# Reshaping a minibinder for an HRDC domain-containing protein

The target is an HRDC domain-containing protein from an unclassified Acidiphilium.

Target sequence: MAFRRDQATRTATAAVAKKAERIELGKSDAQLFAMLKAERAYLAKSQNLPAYVIFTDETLAAIAKARPHSLSDLGSIPGMGTTKIERYGMNVIDVVMAFEQPDDIGDSVE

Starting binder: QDRIIRLIIRIIQYIIDLLEQGGDEDDEEERFIIRAIIRLAARIFRRYARRASPAELRKLRELVRRLMRFLRRFAQ

In silico complex, binder last:
Amino acid sequence: MAFRRDQATRTATAAVAKKAERIELGKSDAQLFAMLKAERAYLAKSQNLPAYVIFTDETLAAIAKARPHSLSDLGSIPGMGTTKIERYGMNVIDVVMAFEQPDDIGDSVE
Amino acid sequence: QDRIIRLIIRIIQYIIDLLEQGGDEDDEEERFIIRAIIRLAARIFRRYARRASPAELRKLRELVRRLMRFLRRFAQ
């Protein structure tokens, strides 16, 4: 696990490369990330707060990869403390569930 | 279920408001996001139209049409 020391060889472009690595998402994850960014903007606007106070991009990317389906799933995501879960948890879950809507109503079958 | 449709309408409306304010949406990533949301909205419309109220369906249809018009402006 010494690979974290290679940042020294990337110093000048490291910030750009590191950001690209953090933001690099598969096509499907990028779509969910986009929906999460839109909902964050809505929440920020409705509360007159900067967007990063709601969630950072890194937190939204982690959500997009993890696809949490319940409030308890949110606890394992970096940047999701108890207060954020209480304030915004259902908004996040709603976005994920909207993104993962099945092609039919199969999840309502007994 | 109704909550999901209302959420999608809210997200699309927010994005349209940004685009109509003349934001810097020349970013290729922003165009990718808008296309993804339009595809999702169309999928939700096809799958859940019978669950939505007529007003929600009209609003969603209108919003998708406006987003499609915006994307055509960038198809240069």

Every structure and outcome here comes from computer prediction, and nothing has been measured in a lab.

## Helix 1, helix 2 and the target helices they face

The first variant changes I to R at position 8 and R to Q at position 10, and the binder ends up binding worse in the prediction. In the starting binder, our parent sequence until a variant improves on it, both sit on helix 1. I8 grazes target M35, while R10 forms a salt bridge with target E39 and rests against Y42. The variant has no reliable bound pose. Either losing the salt bridge or putting a charge beside methionine could be responsible.

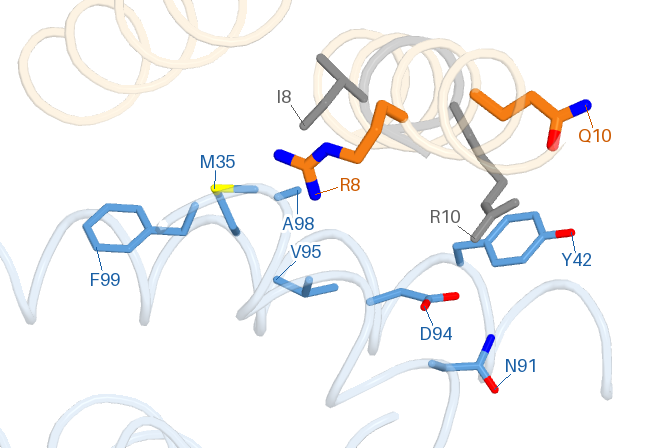
I to R at position 8 and R to Q at position 10, overlaid on the parent pose, with old side chains gray, new ones orange and target residues, including M35 and Y42, blue. Dashes in these pictures mark polar contacts in a single prediction; some don't hold up in repeat predictions, and the text doesn't count them.

Bearing I to W at position 33, the binder is predicted to bind less strongly. I33, on helix 2, lies against target A34. With tryptophan the placement becomes uncertain, perhaps because the broad ring needs more room than this spot offers.

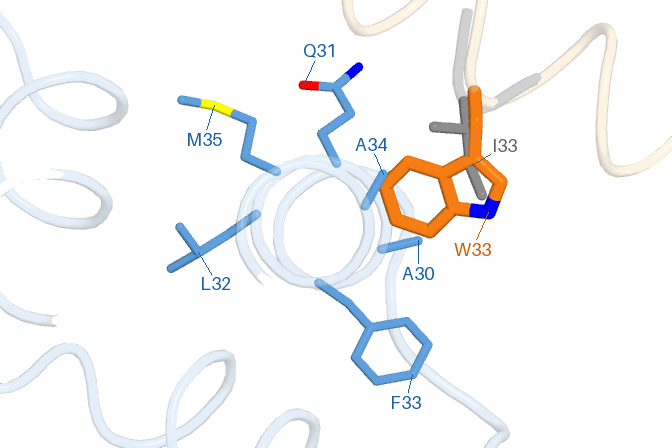
I to W at position 33, overlaid on the parent pose near target A30, Q31 and A34.

What A to V at position 36 produces is weaker predicted binding. A36, also on helix 2, touches target Q31, and the variant has no clear docking position. Valine's extra bulk may not suit the way this parent sequence meets the target.

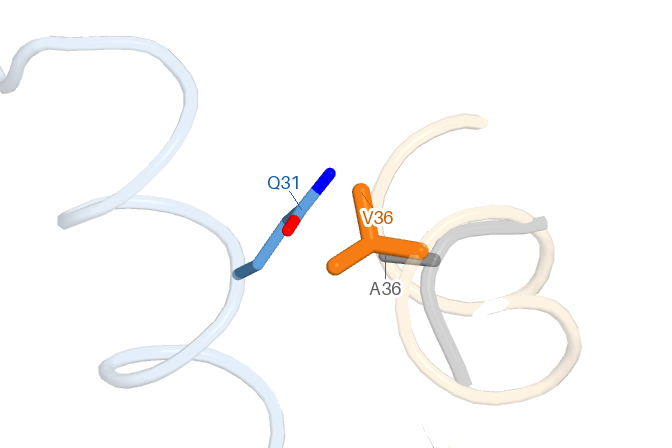
A to V at position 36, overlaid on the parent pose beside target Q31.

Swap R to T at position 3 and R to Y at position 47, and the expected result is a weaker binder. R3 on helix 1 makes a salt bridge with target D94, while R47 on helix 2 skims target P102 and D104. No trustworthy pose emerges. Both mutations remove positive charge near acidic residues, a plausible cost.

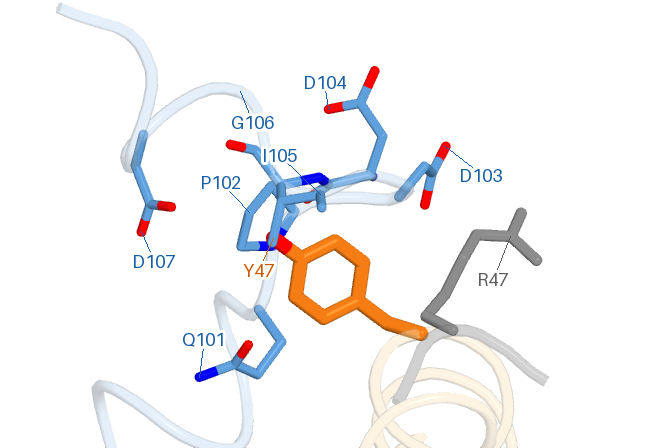
R to Y at position 47, overlaid on the parent pose near target P102 and D104.

Applied together, I to T at position 4 and Y to F at position 14 yield a looser predicted binder. On helix 1, I4 leans on target Q101 and Y14 covers target A38 and A41. The mutations remove some nonpolar surface and a hydroxyl, respectively, but the new contacts are uncertain and the effects cannot be separated.

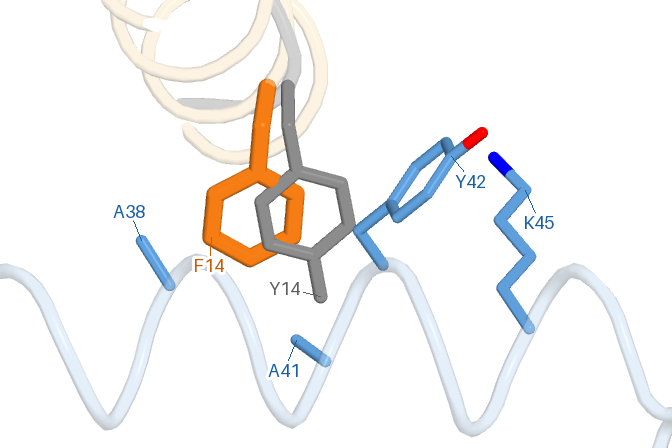
Y to F at position 14, overlaid on the parent pose near target A38, A41, Y42 and K45.

As for I to V at position 4 with A to E at position 36, modelled binding ends up worse. The original residues touch target Q101 and Q31, respectively, and the variant finds no convincing placement. Valine may fall short of its partner, or glutamate may bring charge where water cannot easily reach it.

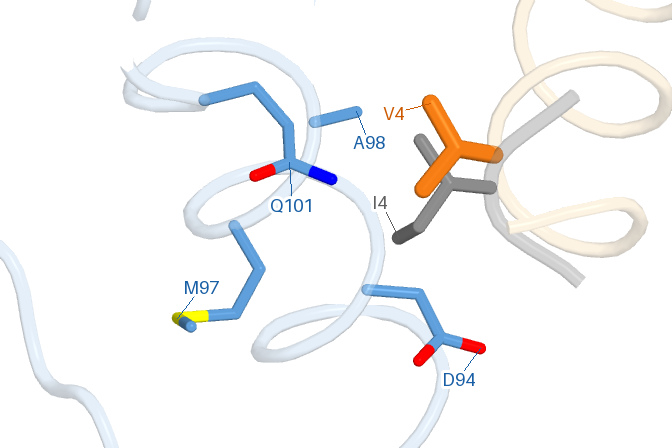
I to V at position 4, with target D94, M97, A98 and Q101.

Bearing Y to R at position 14, the binder is computed to hold the target less strongly. Y14 lays its ring over target A38 and A41, whereas the arginine variant cannot be placed with confidence. A flexible, charged chain is probably a poor cover for these nonpolar residues.

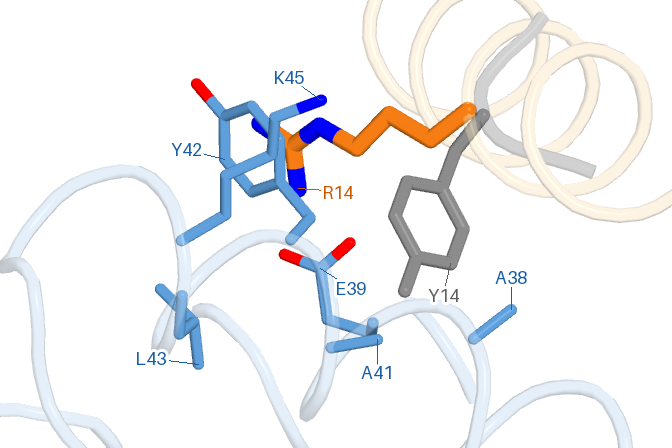
Y to R at position 14, overlaid on the parent pose near target A38, A41 and K45.

What L to F at position 7 and R to K at position 47 produce is weaker predicted binding. L7 on helix 1 nestles against target D94 and V95, while R47 only brushes the target. The new pose is unresolved. Since lysine keeps the charge, crowding by phenylalanine is a reasonable but unproven suspect. The starting binder remains the parent sequence.

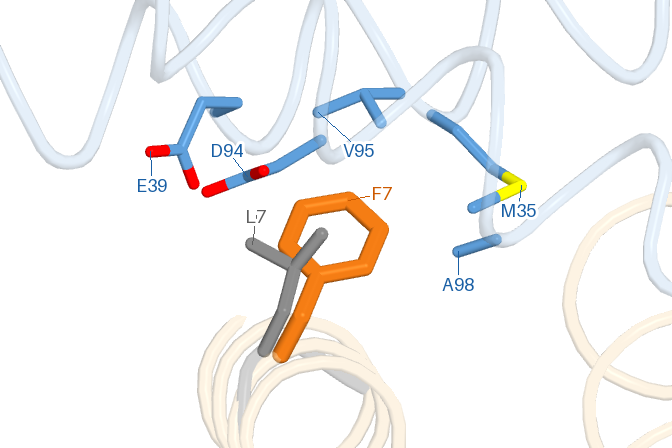
L to F at position 7, overlaid on the parent pose near target D94 and V95.

## Around target Y42, F99 and Q31

Y to F at position 14 and L to V at position 40, applied together, yield a tighter predicted binder. The pose shifts. The ring at 14 keeps target A41, leaves A38 and reaches Y42 and K45, while binder I11 also loses A38. On helix 2, V40 keeps the contact L40 has with target M35 and adds F99.

The new nonpolar packing may explain the gain, though neither mutation can claim it alone. F14 also appears in the earlier, poorer variant with T4, so the accompanying mutation seems to matter. F14 and V40 both enter the parent sequence.

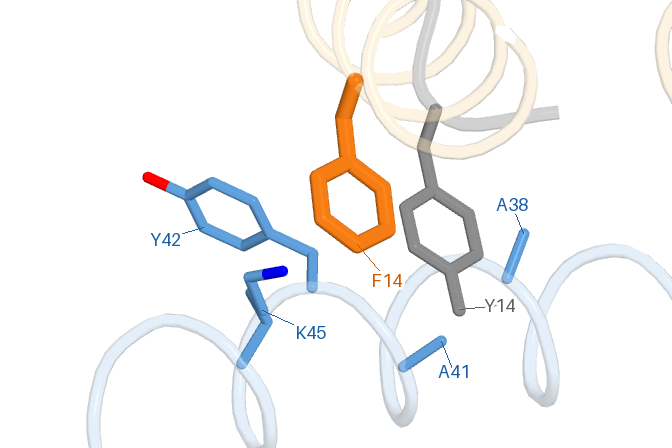
Y to F at position 14, with target A38, A41, Y42 and K45.

Swap I to L at position 33 and R to Y at position 43, and the prediction is a far weaker binder. In the parent sequence, I33 touches target A34 and K37. R43, further along helix 2, hydrogen bonds to the backbone of target F99 and lies against Q101. No dependable pose survives. Tyrosine may fail to reproduce that backbone bond, and leucine's different branching may fit less well.

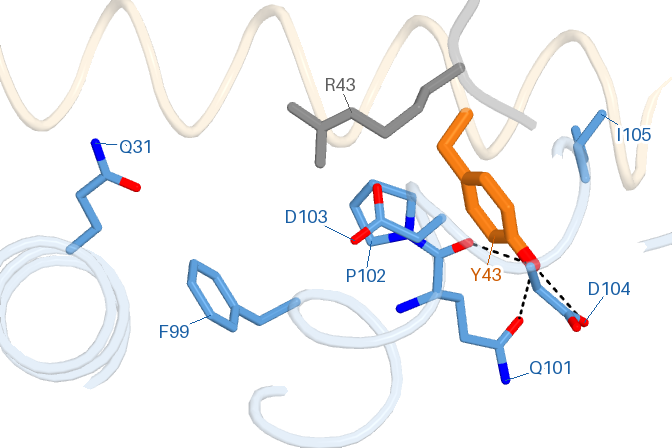
R to Y at position 43, with target F99, Q101 and D103.

As for A to V at position 36, now in the parent sequence carrying F14 and V40, predicted binding ends up far better. Both alanine and valine touch target Q31, so the contacts do not explain the gain. The same mutation hurts the starting binder, which suggests that the shifted pose leaves a space valine can usefully fill. V36 is carried forward.

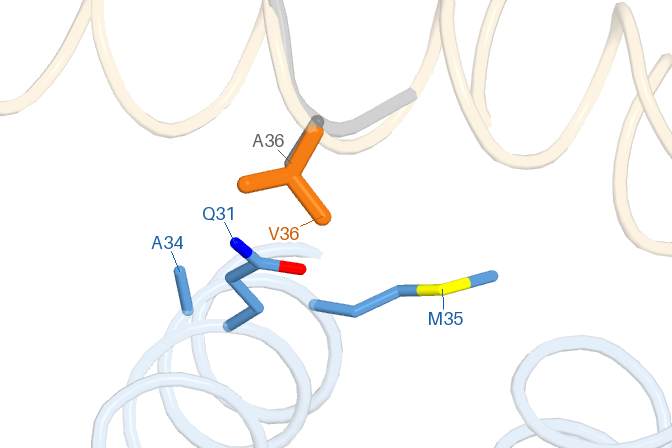
A to V at position 36, with the old binder overlaid on the new pose near target Q31, A34 and M35.

## The ends of helix 2 and the adjoining loop

Bearing E to R at position 30, the binder is predicted to bind far less strongly. E30, early in helix 2, has no consistent target partner in this parent sequence, yet the variant loses any definite pose. Direct contacts do not account for this. One possibility is repulsion from nearby target R4 and R5.

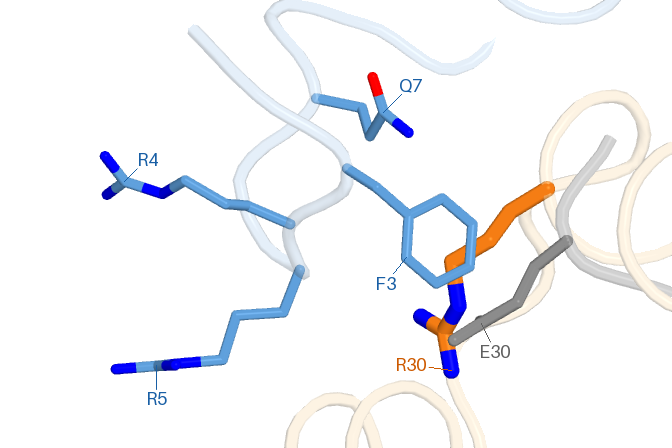
E to R at position 30, overlaid on the parent pose near target F3, R4 and R5.

What I to L at position 8 and E to M at position 29 produce is much weaker computed binding. I8 makes only glancing contact with target M35, but E29 on helix 2 forms a salt bridge with target K37. The variant's placement is uncertain. Losing that charge pair is the likelier cause, although the leucine may contribute.

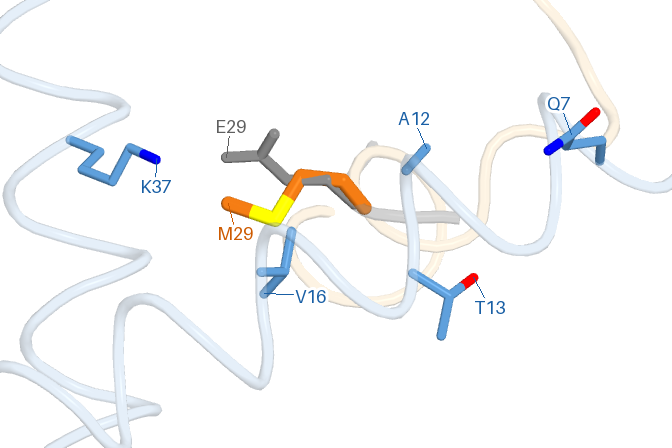
E to M at position 29, with target Q7, T13, V16 and K37.

Swap D to P at position 26 and R to H at position 47, and the result is a stronger predicted binder. Position 26 lies in a binder loop and has no lasting target contact before or after. R47, which in this parent sequence rests on target P102 and hydrogen bonds to its backbone, gives way to a histidine that hydrogen bonds to target Q101.

Contacts also appear elsewhere: binder I4 meets target D94, binder I44 meets target A98, and binder R43 bonds to the backbone of target Q101. Proline may stiffen the loop, or the shorter histidine may let the helices settle differently. Both mutations join the parent sequence.

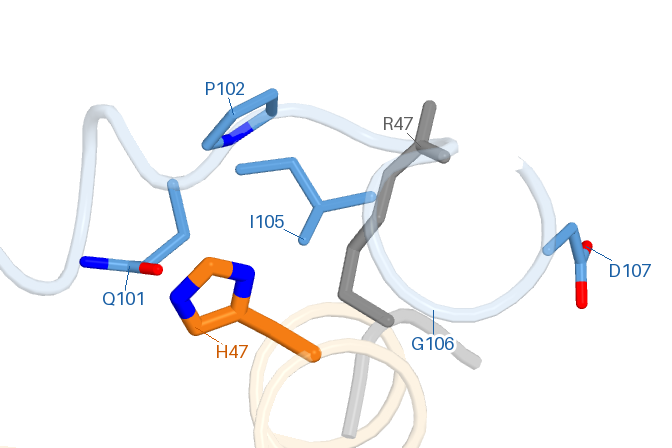
R to H at position 47, with target Q101, P102 and I105.

## Along the face of helix 1

L to E at position 18 yields a binder predicted to be about equivalent to the parent sequence. L18 hardly reaches target K45, whereas E18 forms a salt bridge with it. At the edge of an interface, such a pair may only repay the cost of drawing its charges away from water. The mutation is not kept.

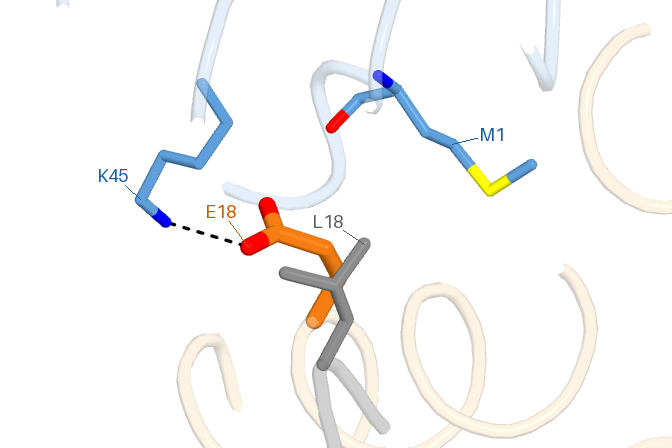
L to E at position 18, with target M1 and K45.

As for R to T at position 10 with E to I at position 30, modelled binding ends up far worse. R10 pairs with target E39 and lies along Y42, and E30 now touches target F3. The variant has no credible pose. Both positions also feature in earlier setbacks, so either lost charge could matter.

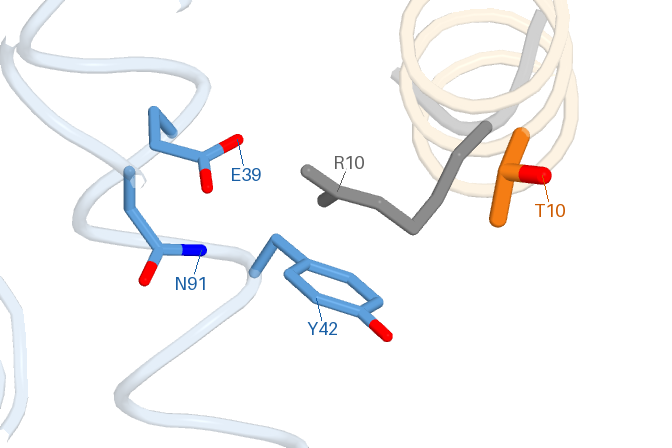
R to T at position 10, overlaid on the parent pose near target E39, Y42 and N91.

Bearing L to V at position 7 and F to L at position 14, the binder is expected to bind much less strongly. L7 sits against target D94 and V95, and F14 against target A41, Y42 and K45. The new contacts cannot be assigned, but both replacements are smaller and may leave gaps despite being nonpolar.

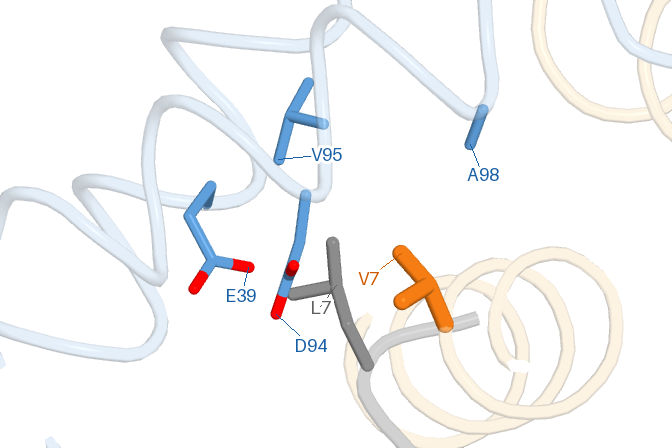
L to V at position 7, with target E39, D94, V95 and A98.

What I to L at position 4 and R to W at position 10 produce is far weaker predicted binding. I4 now fits against target D94, M97 and A98, while R10 holds its salt bridge to target E39. No clear pose remains. Tryptophan cannot supply the charge, and leucine may match the surface less closely than isoleucine.

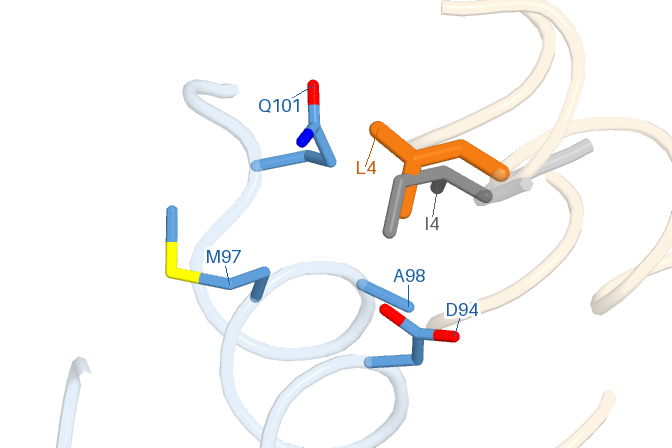
I to L at position 4, overlaid on the parent pose near target D94, M97 and A98.

F to L at position 14 and R to F at position 46, applied together, yield a much looser predicted binder. F14 spans target A41, Y42 and K45, while R46 on helix 2 just grazes target D103. The variant cannot be reliably placed. Both variants with L14 fare badly, which points toward a need for the ring, though each carries another mutation.

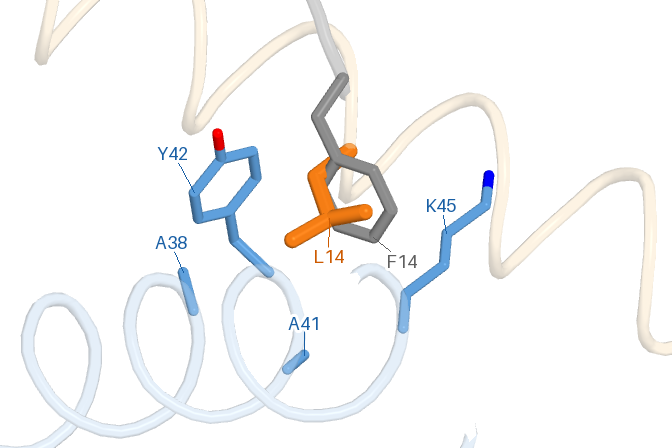
F to L at position 14, with target A38, A41, Y42 and K45.

## The whole interface

The best design carries Y to F at position 14, D to P at position 26, A to V at position 36, L to V at position 40 and R to H at position 47. It has a confidently modelled interface and is predicted to bind far better than the starting binder.

Final binder: QDRIIRLIIRIIQFIIDLLEQGGDEPDEEERFIIRVIIRVAARIFRHYARRASPAELRKLRELVRRLMRFLRRFAQ

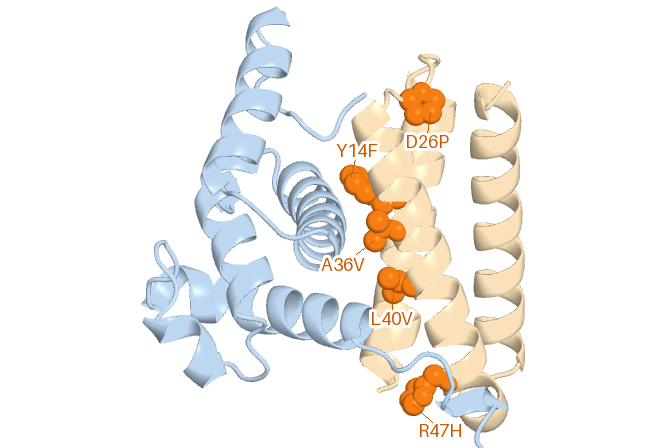
The final complex, with the target pale blue, the binder pale orange and the side chains that differ from the start as orange spheres.

On helix 1, the predictions favor arginines at positions 3 and 10, facing target D94 and E39. Between them, the branched nonpolar I4 and L7 cover the target helix from D94 to A98. Position 14 appears to want an aromatic ring against target A41, Y42 and K45.

On helix 2, they favor compact valines at 36 and 40, facing target Q31, M35 and F99, with V36 helping only once F14 and V40 are present. Binder F32, I33 and I44 extend the nonpolar face. Polar contacts complete it: binder E29 pairs with target K37, while binder R39, R43 and H47 hydrogen bond to target Q31, the backbone of F99 and Q101, and Q101, respectively. Several of these preferences rest on modelled contacts or paired mutations alone.

The predictions argue against tryptophan at 33 and arginine at 14 or 30. Less directly, they discourage removing the established salt bridges or reshaping I4 and L7, and an extra salt bridge at 18 brings no clear benefit. Overall, they favor closely sized nonpolar side chains bordered by complementary charges, with the best size depending on how the rest of the binder sits.